Mutating a minibinder against a SpoIIAA-like protein

The target was a SpoIIAA-like protein from Oceanibaculum.

Its sequence was: MTGRDDDASDRAQARQANDNRSSEIIVSGSADNRVTLSVTGDLLFITVENEAGLSDVRACLQEALSRGMVRTNMLTLVDATRFHGIVEWEVLYDIVKLAPWGSAPPPESRVAYVARDGFFFQLVKIAASIFPRANHRLFTDRLEALDWLREAQLSA

The 64-residue minibinder started as: MDEPFTEEEIEEIFREMDKEFKSPTMQKVKKEFKKKGIKKASQNQFYIKKFLEILSKVREKRNQ

Every structure here was predicted, and every verdict on binding was computed from those models rather than measured.

The first variant changed the binder's Asn44 to Arg, and it scored far below the starting design. Asn44, in helix 3, had hydrogen bonded to the backbone of Gly85 and Val87 in a target loop, while resting against the target's Ile86 and Phe119. With arginine, the binder could not be placed reliably on the target. A short amide can both donate and accept hydrogen bonds to an exposed backbone, and a long, charged side chain probably could not reproduce that fit.

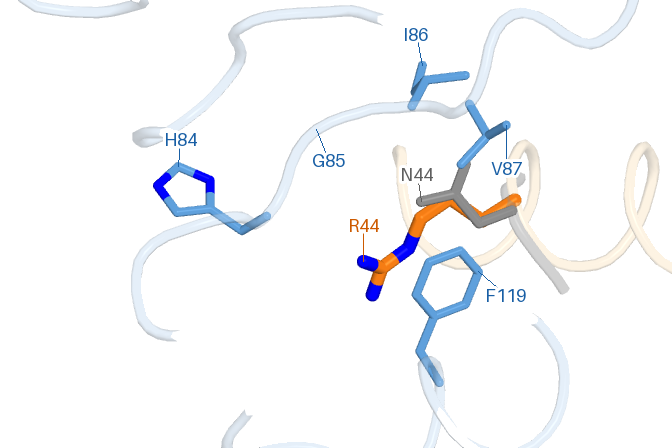
Binder Asn44 to Arg, with the old side chain in gray, the new one in orange, and target residues including Gly85, Ile86, Val87 and Phe119 in blue. Dashes in these pictures mark polar contacts in a single prediction; the text follows the consensus of the predictions, so the two can differ.

Changing Glu11 to Ala, in the binder's helix 1, gave a better predicted binder. Both side chains only grazed the target's Tyr93, so the contacts did not explain the gain. Alanine favors helices, which may have helped. This variant became the template, the best design so far and the one on which further mutations were made.

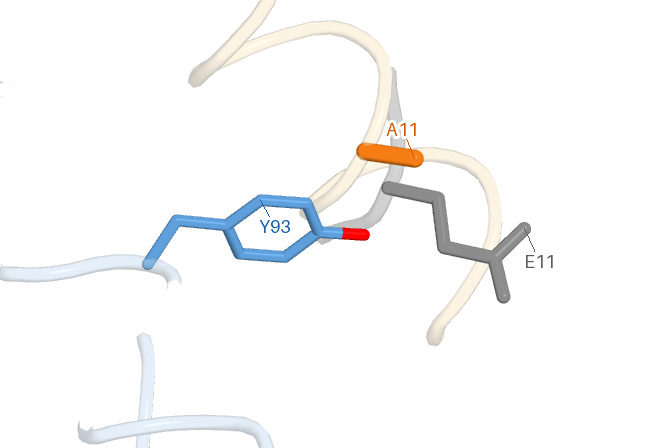
Binder Glu11 to Ala, beside the target's Tyr93.

With the binder's Asn44 changed to Ile, the design was predicted to bind far more weakly than the template. No dependable binding arrangement emerged. Isoleucine is close to asparagine in size, but its side chain cannot hydrogen bond to the backbone of the target's Gly85 and Val87. Taken with the arginine result, this suggested that the position needed both compactness and the appropriate polar groups.

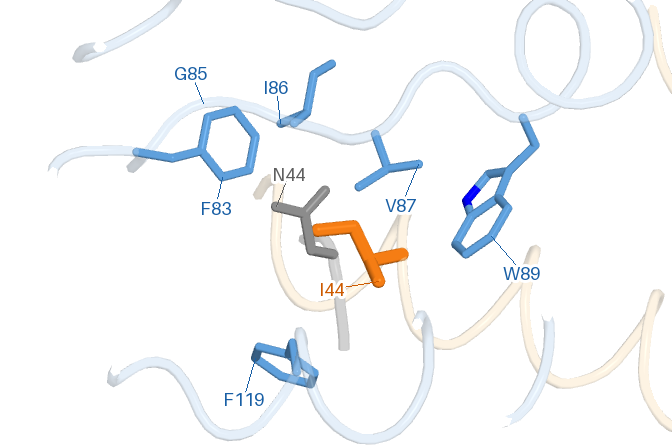
Binder Asn44 to Ile, with the target's Gly85, Ile86, Val87 and Phe119.

Next came Phe51 to Leu in the binder's helix 3, and the modelled interface deteriorated. The phenylalanine had lain against the target's Trp89, Leu92 and Ile126. Leucine kept Trp89 and Ile126 but lost Leu92, presumably because it was too small to span this hydrophobic patch. Salt bridges appeared from the binder's Glu7 and Lys30 to the target's Arg133 and Glu90, respectively, while some packing elsewhere disappeared. Phe51 stayed in the template.

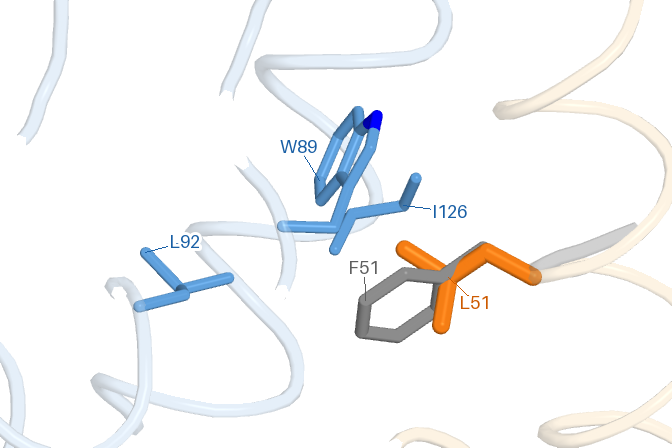
Binder Phe51 to Leu, with the target's Trp89, Leu92 and Ile126.

A pair of mutations in the binder's helix 3, Leu52 to Phe and Leu55 to Met, left predicted binding about unchanged. Leu52 had touched the target's Gln122 and Ile126, and the larger ring reached Lys125 as well. Position 55 remained peripheral, with leucine brushing the target's Ile126 and methionine brushing both Ile126 and Ser129. Reaching more of the target brought no evident benefit here, and the pair was not kept.

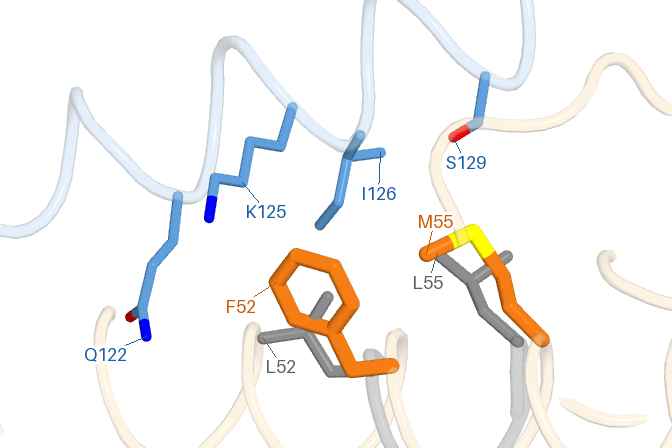
Binder Leu52 to Phe and Leu55 to Met, with the target's Gln122, Lys125, Ile126 and Ser129.

The variant carrying Phe14 to Lys, in the binder's helix 1, was a poorer predicted binder than the template. The ring had covered a largely nonpolar surface formed by the target's Leu92, Tyr93, Val96 and Ile130. Lysine held on to Tyr93 alone, and the binder's Ile10 also lost the target's Ile130. A slender, flexible chain ending in a charge was probably a poor substitute for a broad hydrophobic face.

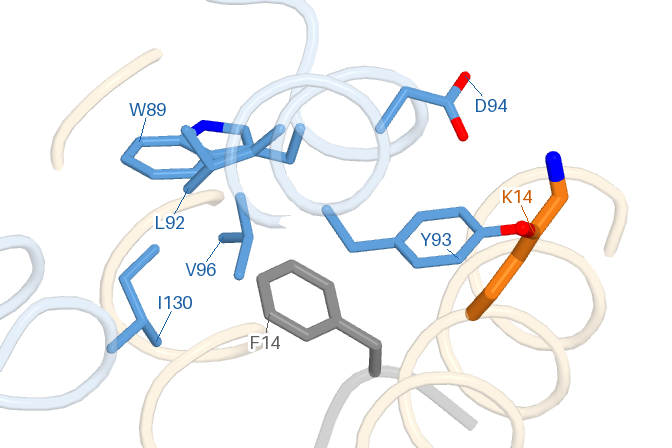
Binder Phe14 to Lys, with target residues including Leu92, Tyr93, Val96 and Ile130.

Lys40 to Asn, Gln43 to Asn and Phe51 to Tyr came together in the binder's helix 3, and the modelled interface deteriorated sharply. Position 40 traded a salt bridge with the target's Glu51 for a hydrogen bond to the backbone of the target's His84. The shorter side chain at 43 all but lost the target's Ile86. The binder's Tyr51 kept the same partners as phenylalanine, although putting a hydroxyl among nonpolar groups can be costly. The binder's Ala41 and Gln45 also came away from the target's Phe119. No single mutation could be assigned the blame.

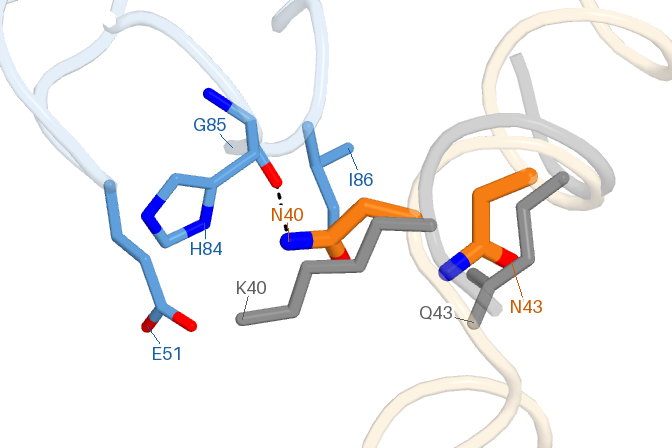
Binder Lys40 to Asn and Gln43 to Asn, with the target's Glu51, His84, Gly85 and Ile86.

Combining the binder mutations Phe21 to Met and Gln43 to Tyr produced a variant that scored below the template. Phe21, in helix 1, had leaned on the target's Trp89, whereas methionine found no lasting partner. Tyr43 met the target's Ile86 just as glutamine had, and the binder's Ala41 and Gln45 lost the target's Phe119. Giving up the contact between aromatic rings was a plausible cause, though the two mutations were not separated.

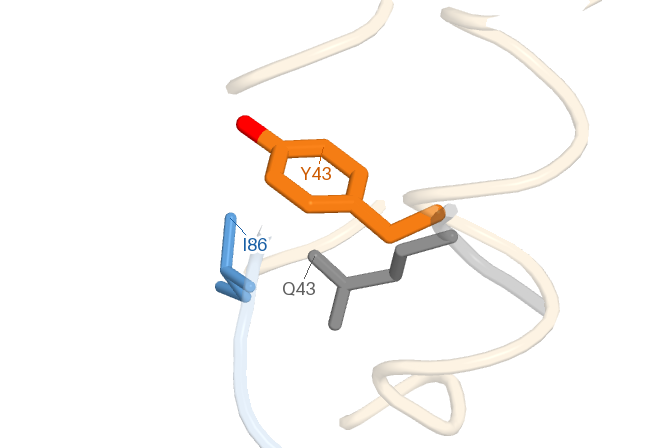
Binder Gln43 to Tyr, beside the target's Ile86.

In the loop near the binder's amino terminus, Phe5 to Thr scored about level with the template. Packing against the target's Ser129 gave way to a hydrogen bond with that residue's backbone, and the binder's Phe51 picked up the target's Ile130. The ring at position 5 therefore seemed dispensable, but the template stayed as it was.

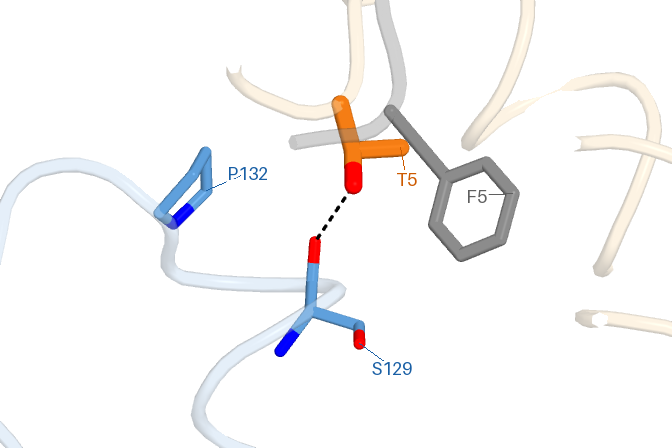
Binder Phe5 to Thr, with the target's Ser129 and Pro132.

Lys40 to Leu together with Ile48 to Phe, both in the binder's helix 3, made a much poorer predicted binder. Leucine still touched the target's Glu51 but could not form the salt bridge. Ile48 had nestled among the target's Trp89, Phe119, Gln122, Leu123 and Ile126, and phenylalanine, despite its size, lost Leu123. The binder's Asn44 also stopped packing against the target's Val87, as did its Tyr47 against the target's Trp89. The ring may have unsettled its neighbors, but its effect could not be told apart from that of the lost charge.

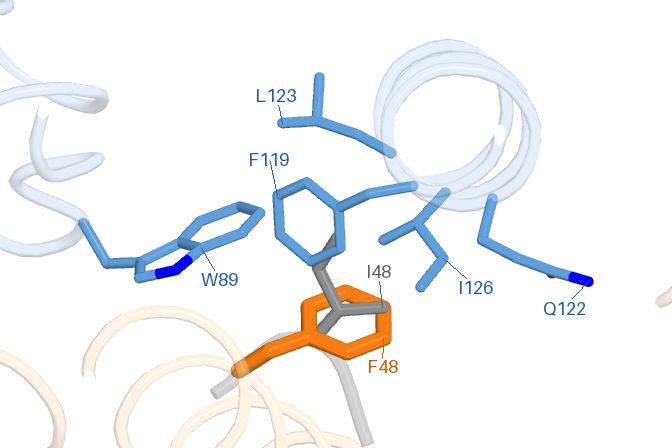
Binder Ile48 to Phe, among the target's Trp89, Phe119, Gln122, Leu123 and Ile126.

The next variant carried Phe5 to Ala, Gln45 to Tyr and Phe51 to Met, and it was predicted to bind worse than the template. The binder's Ala5 made a hydrogen bond between its own backbone and that of the target's Ser129. Its Tyr45, in helix 3, stayed against the target's Phe119 and added a hydrogen bond to that residue's backbone. However, the binder's Met51 missed the target's Leu92, and its Tyr47 and Ile48 lost the target's Trp89. The echo of leucine at 51 suggested, without proving, that the lost hydrophobic packing outweighed the new hydrogen bonds.

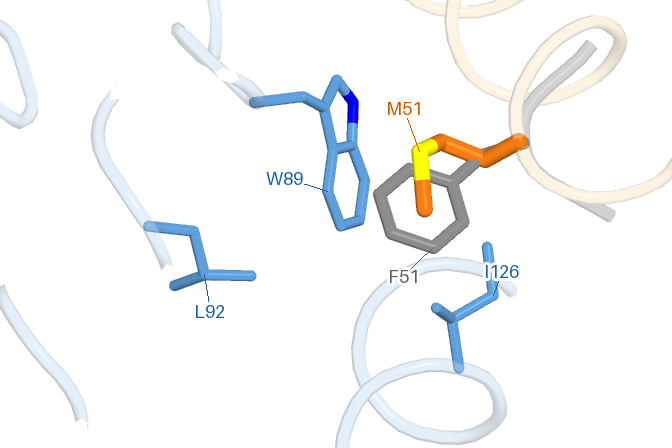
Binder Phe51 to Met, with the target's Trp89, Leu92 and Ile126.

When the binder's Phe21 was changed to Gly, the variant scored far below the template. The prediction no longer settled on a trustworthy complex. Glycine removed the side chain that had met the target's Trp89, and it also tends to destabilize helices, so either lost packing or a looser helix 1 could have been responsible.

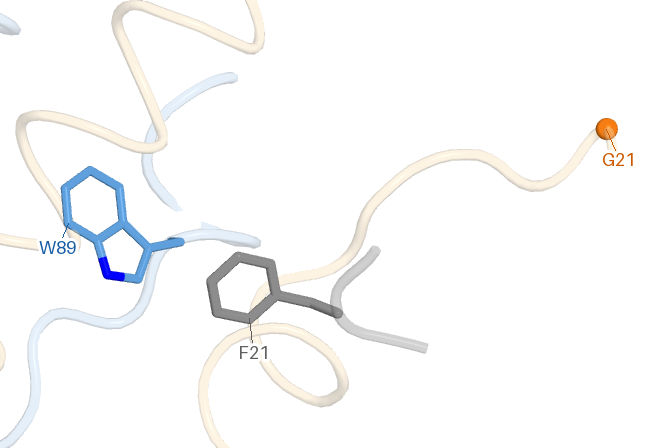
Binder Phe21 to Gly near the target's Trp89, with the variant laid onto the earlier design's pose.

Ile48 to Met, in the binder's helix 3, was predicted to bind more weakly. Methionine reached the same target residues as isoleucine, namely Trp89, Phe119, Gln122, Leu123 and Ile126, so its own contacts did not explain the drop. Elsewhere, the binder's Phe14 lost the target's Val96, and its Ala41 and Gln45 lost the target's Phe119. Perhaps the compact, branched isoleucine seated the helix more precisely than a longer side chain could.

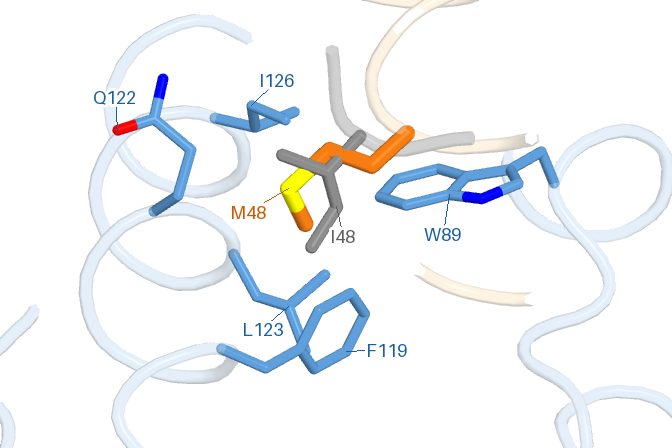
Binder Ile48 to Met, among the target's Trp89, Phe119, Gln122, Leu123 and Ile126.

Mutating the binder's Phe14 to Ile gave a poorer predicted binder. Like lysine, isoleucine retained the target's Tyr93 but gave up Leu92, Val96 and Ile130. Nearby contacts shifted, with the binder's Met17 taking up the target's Leu92, yet this did not make up the difference. Since a charged and a nonpolar replacement lost the same partners, the reach and shape of the ring seemed to matter beyond hydrophobicity alone.

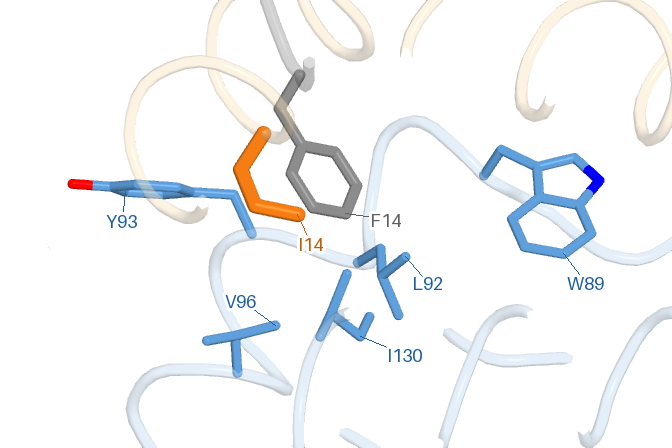
Binder Phe14 to Ile, with target residues including Leu92, Tyr93, Val96 and Ile130.

Phe21 to Leu, Lys40 to Tyr and Ala41 to Ser were then made together in the binder, and the modelled interface improved. Leu21 only skimmed the target's Trp89 and Glu90, where phenylalanine had packed against Trp89. Tyr40 gave up the salt bridge but lay against the target's Glu51, Gly85 and Ile86. Ser41, like alanine, touched the target's Phe119. The broad tyrosine ring may have suited the target's loop, but the contacts offered no clear explanation and no mutation was isolated. All three were carried forward, joining Ala11 in the new template.

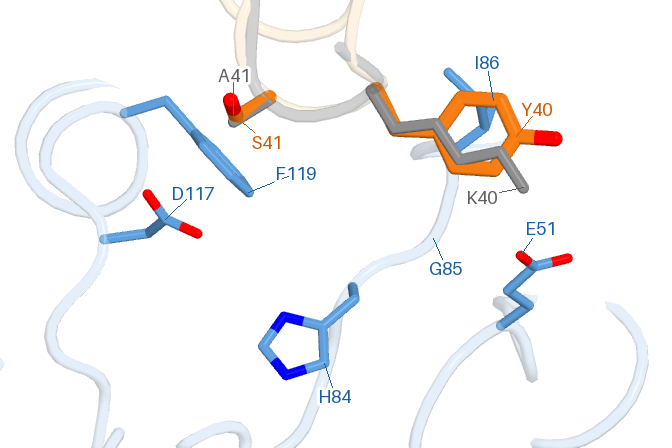
Binder Lys40 to Tyr and Ala41 to Ser, with target residues including Glu51, Gly85, Ile86 and Phe119.

On that template, Leu21 to Ser, Tyr40 to Lys and Leu55 to Ile yielded a design predicted to bind far worse. The binder's Ser21 had no persistent contact with the target. Its Lys40 restored the salt bridge to the target's Glu51, and its Ile55 made fuller contact with the target's Ile126, while its Ser41 lost the target's Phe119. The salt bridge was evidently not enough to rescue this combination. A cost from shrinking position 21 would fit the glycine result, though the other mutations may have contributed.

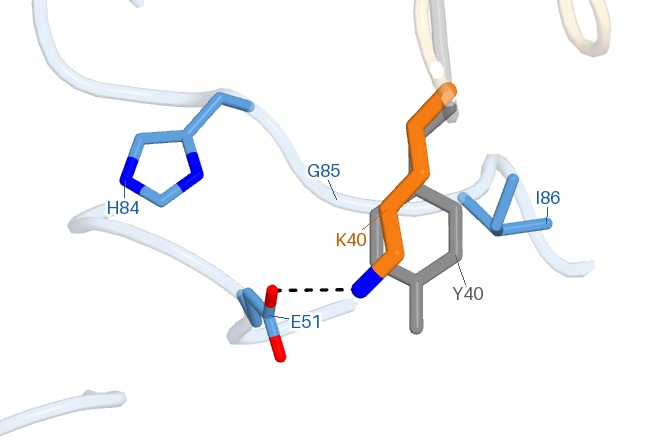
Binder Tyr40 to Lys, with the target's Glu51, His84, Gly85 and Ile86.

With Gln45 to Met and Leu52 to Phe in helix 3, the binder was predicted to bind more tightly than the template. Met45 kept glutamine's contact with the target's Phe119 and added Gln122, while Phe52 met the target's Gln122 and Ile126 as leucine had. Meanwhile the binder's Tyr40 left the target's Glu51, Gly85 and Ile86 to lie against Asp117 and Phe119, hydrogen bonding to Asp117. Methionine is a good partner for aromatic rings, and Phe52 had brought no gain in its earlier pairing, which hinted at a role for Met45. The backgrounds differed, however, so the credit remained shared. Both mutations were kept.

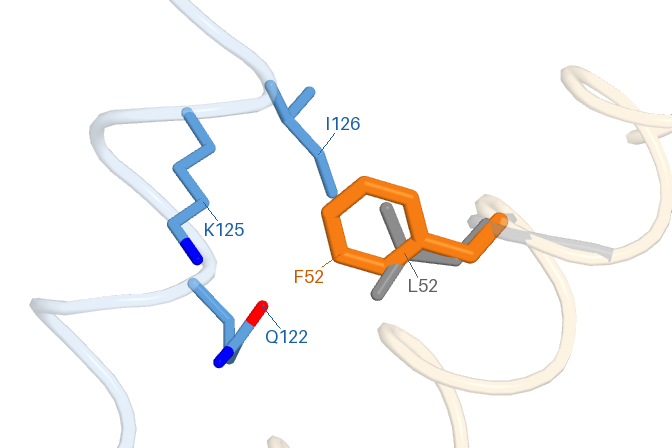
Binder Leu52 to Phe, with the target's Gln122, Lys125 and Ile126.

Asp18 to Asn in the binder's helix 1, paired with Tyr47 to Leu in helix 3, scored far below the updated template. Asp18 had made only glancing contact with the target's Glu90, whereas Tyr47 had rested on the target's Trp89. The variant's position on the target was too uncertain for new contacts to be read. Removing an aromatic partner of that tryptophan seemed the likelier cause, but neither mutation was tested alone.

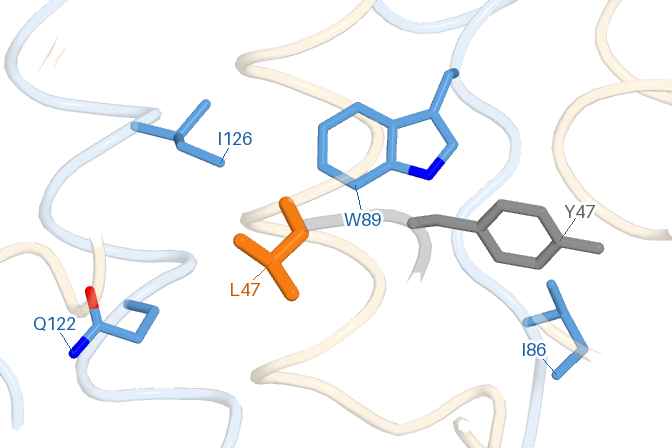
Binder Tyr47 to Leu, with the target's Ile86, Trp89, Gln122 and Ile126, and with the variant laid onto the earlier design's pose.

The best design overall thus carried Glu11 to Ala, Phe21 to Leu, Lys40 to Tyr, Ala41 to Ser, Gln45 to Met and Leu52 to Phe. It was a far better predicted binder than the starting design, and its interface was modelled with confidence.

Its sequence was: MDEPFTEEEIAEIFREMDKELKSPTMQKVKKEFKKKGIKYSSQNMFYIKKFFEILSKVREKRNQ

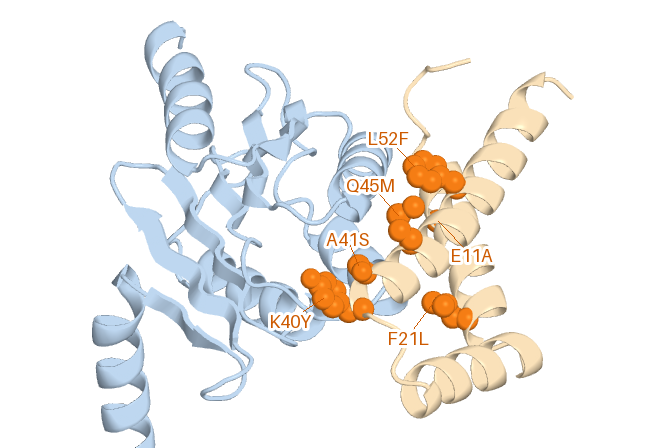
The whole final complex, with the target in pale blue, the binder in pale orange, and the side chains that differ from the start as orange spheres.

Taken together, the predictions favored a binder that combined a precise polar anchor with broad hydrophobic packing. The anchor was the binder's Asn44, bonded to the backbone of the target's Gly85 and Val87. For packing, they favored phenylalanine at binder position 14 against the target's Leu92, Tyr93, Val96 and Ile130, isoleucine at 48 between the target's Trp89 and the helix bearing Phe119 and Ile126, and phenylalanine at 51 against the target's Trp89 and Ile126. The binder's Met17, Leu21 and Tyr47 also surrounded that tryptophan in the best design, with phenylalanine or leucine appearing suitable at 21 and a ring probably preferred at 47.

Alanine at binder position 11 improved predicted binding on its own. Tyr40, Ser41, Met45 and Phe52, along the target's surface from Asp117 to Ile126, were favored only in combinations, and binder position 5 tolerated threonine. The predictions argued against replacing the binder's Asn44, trading its rings at 14 and 51 for nonaromatic side chains, putting a longer or bulkier residue at 48, or cutting position 21 down to a very small one.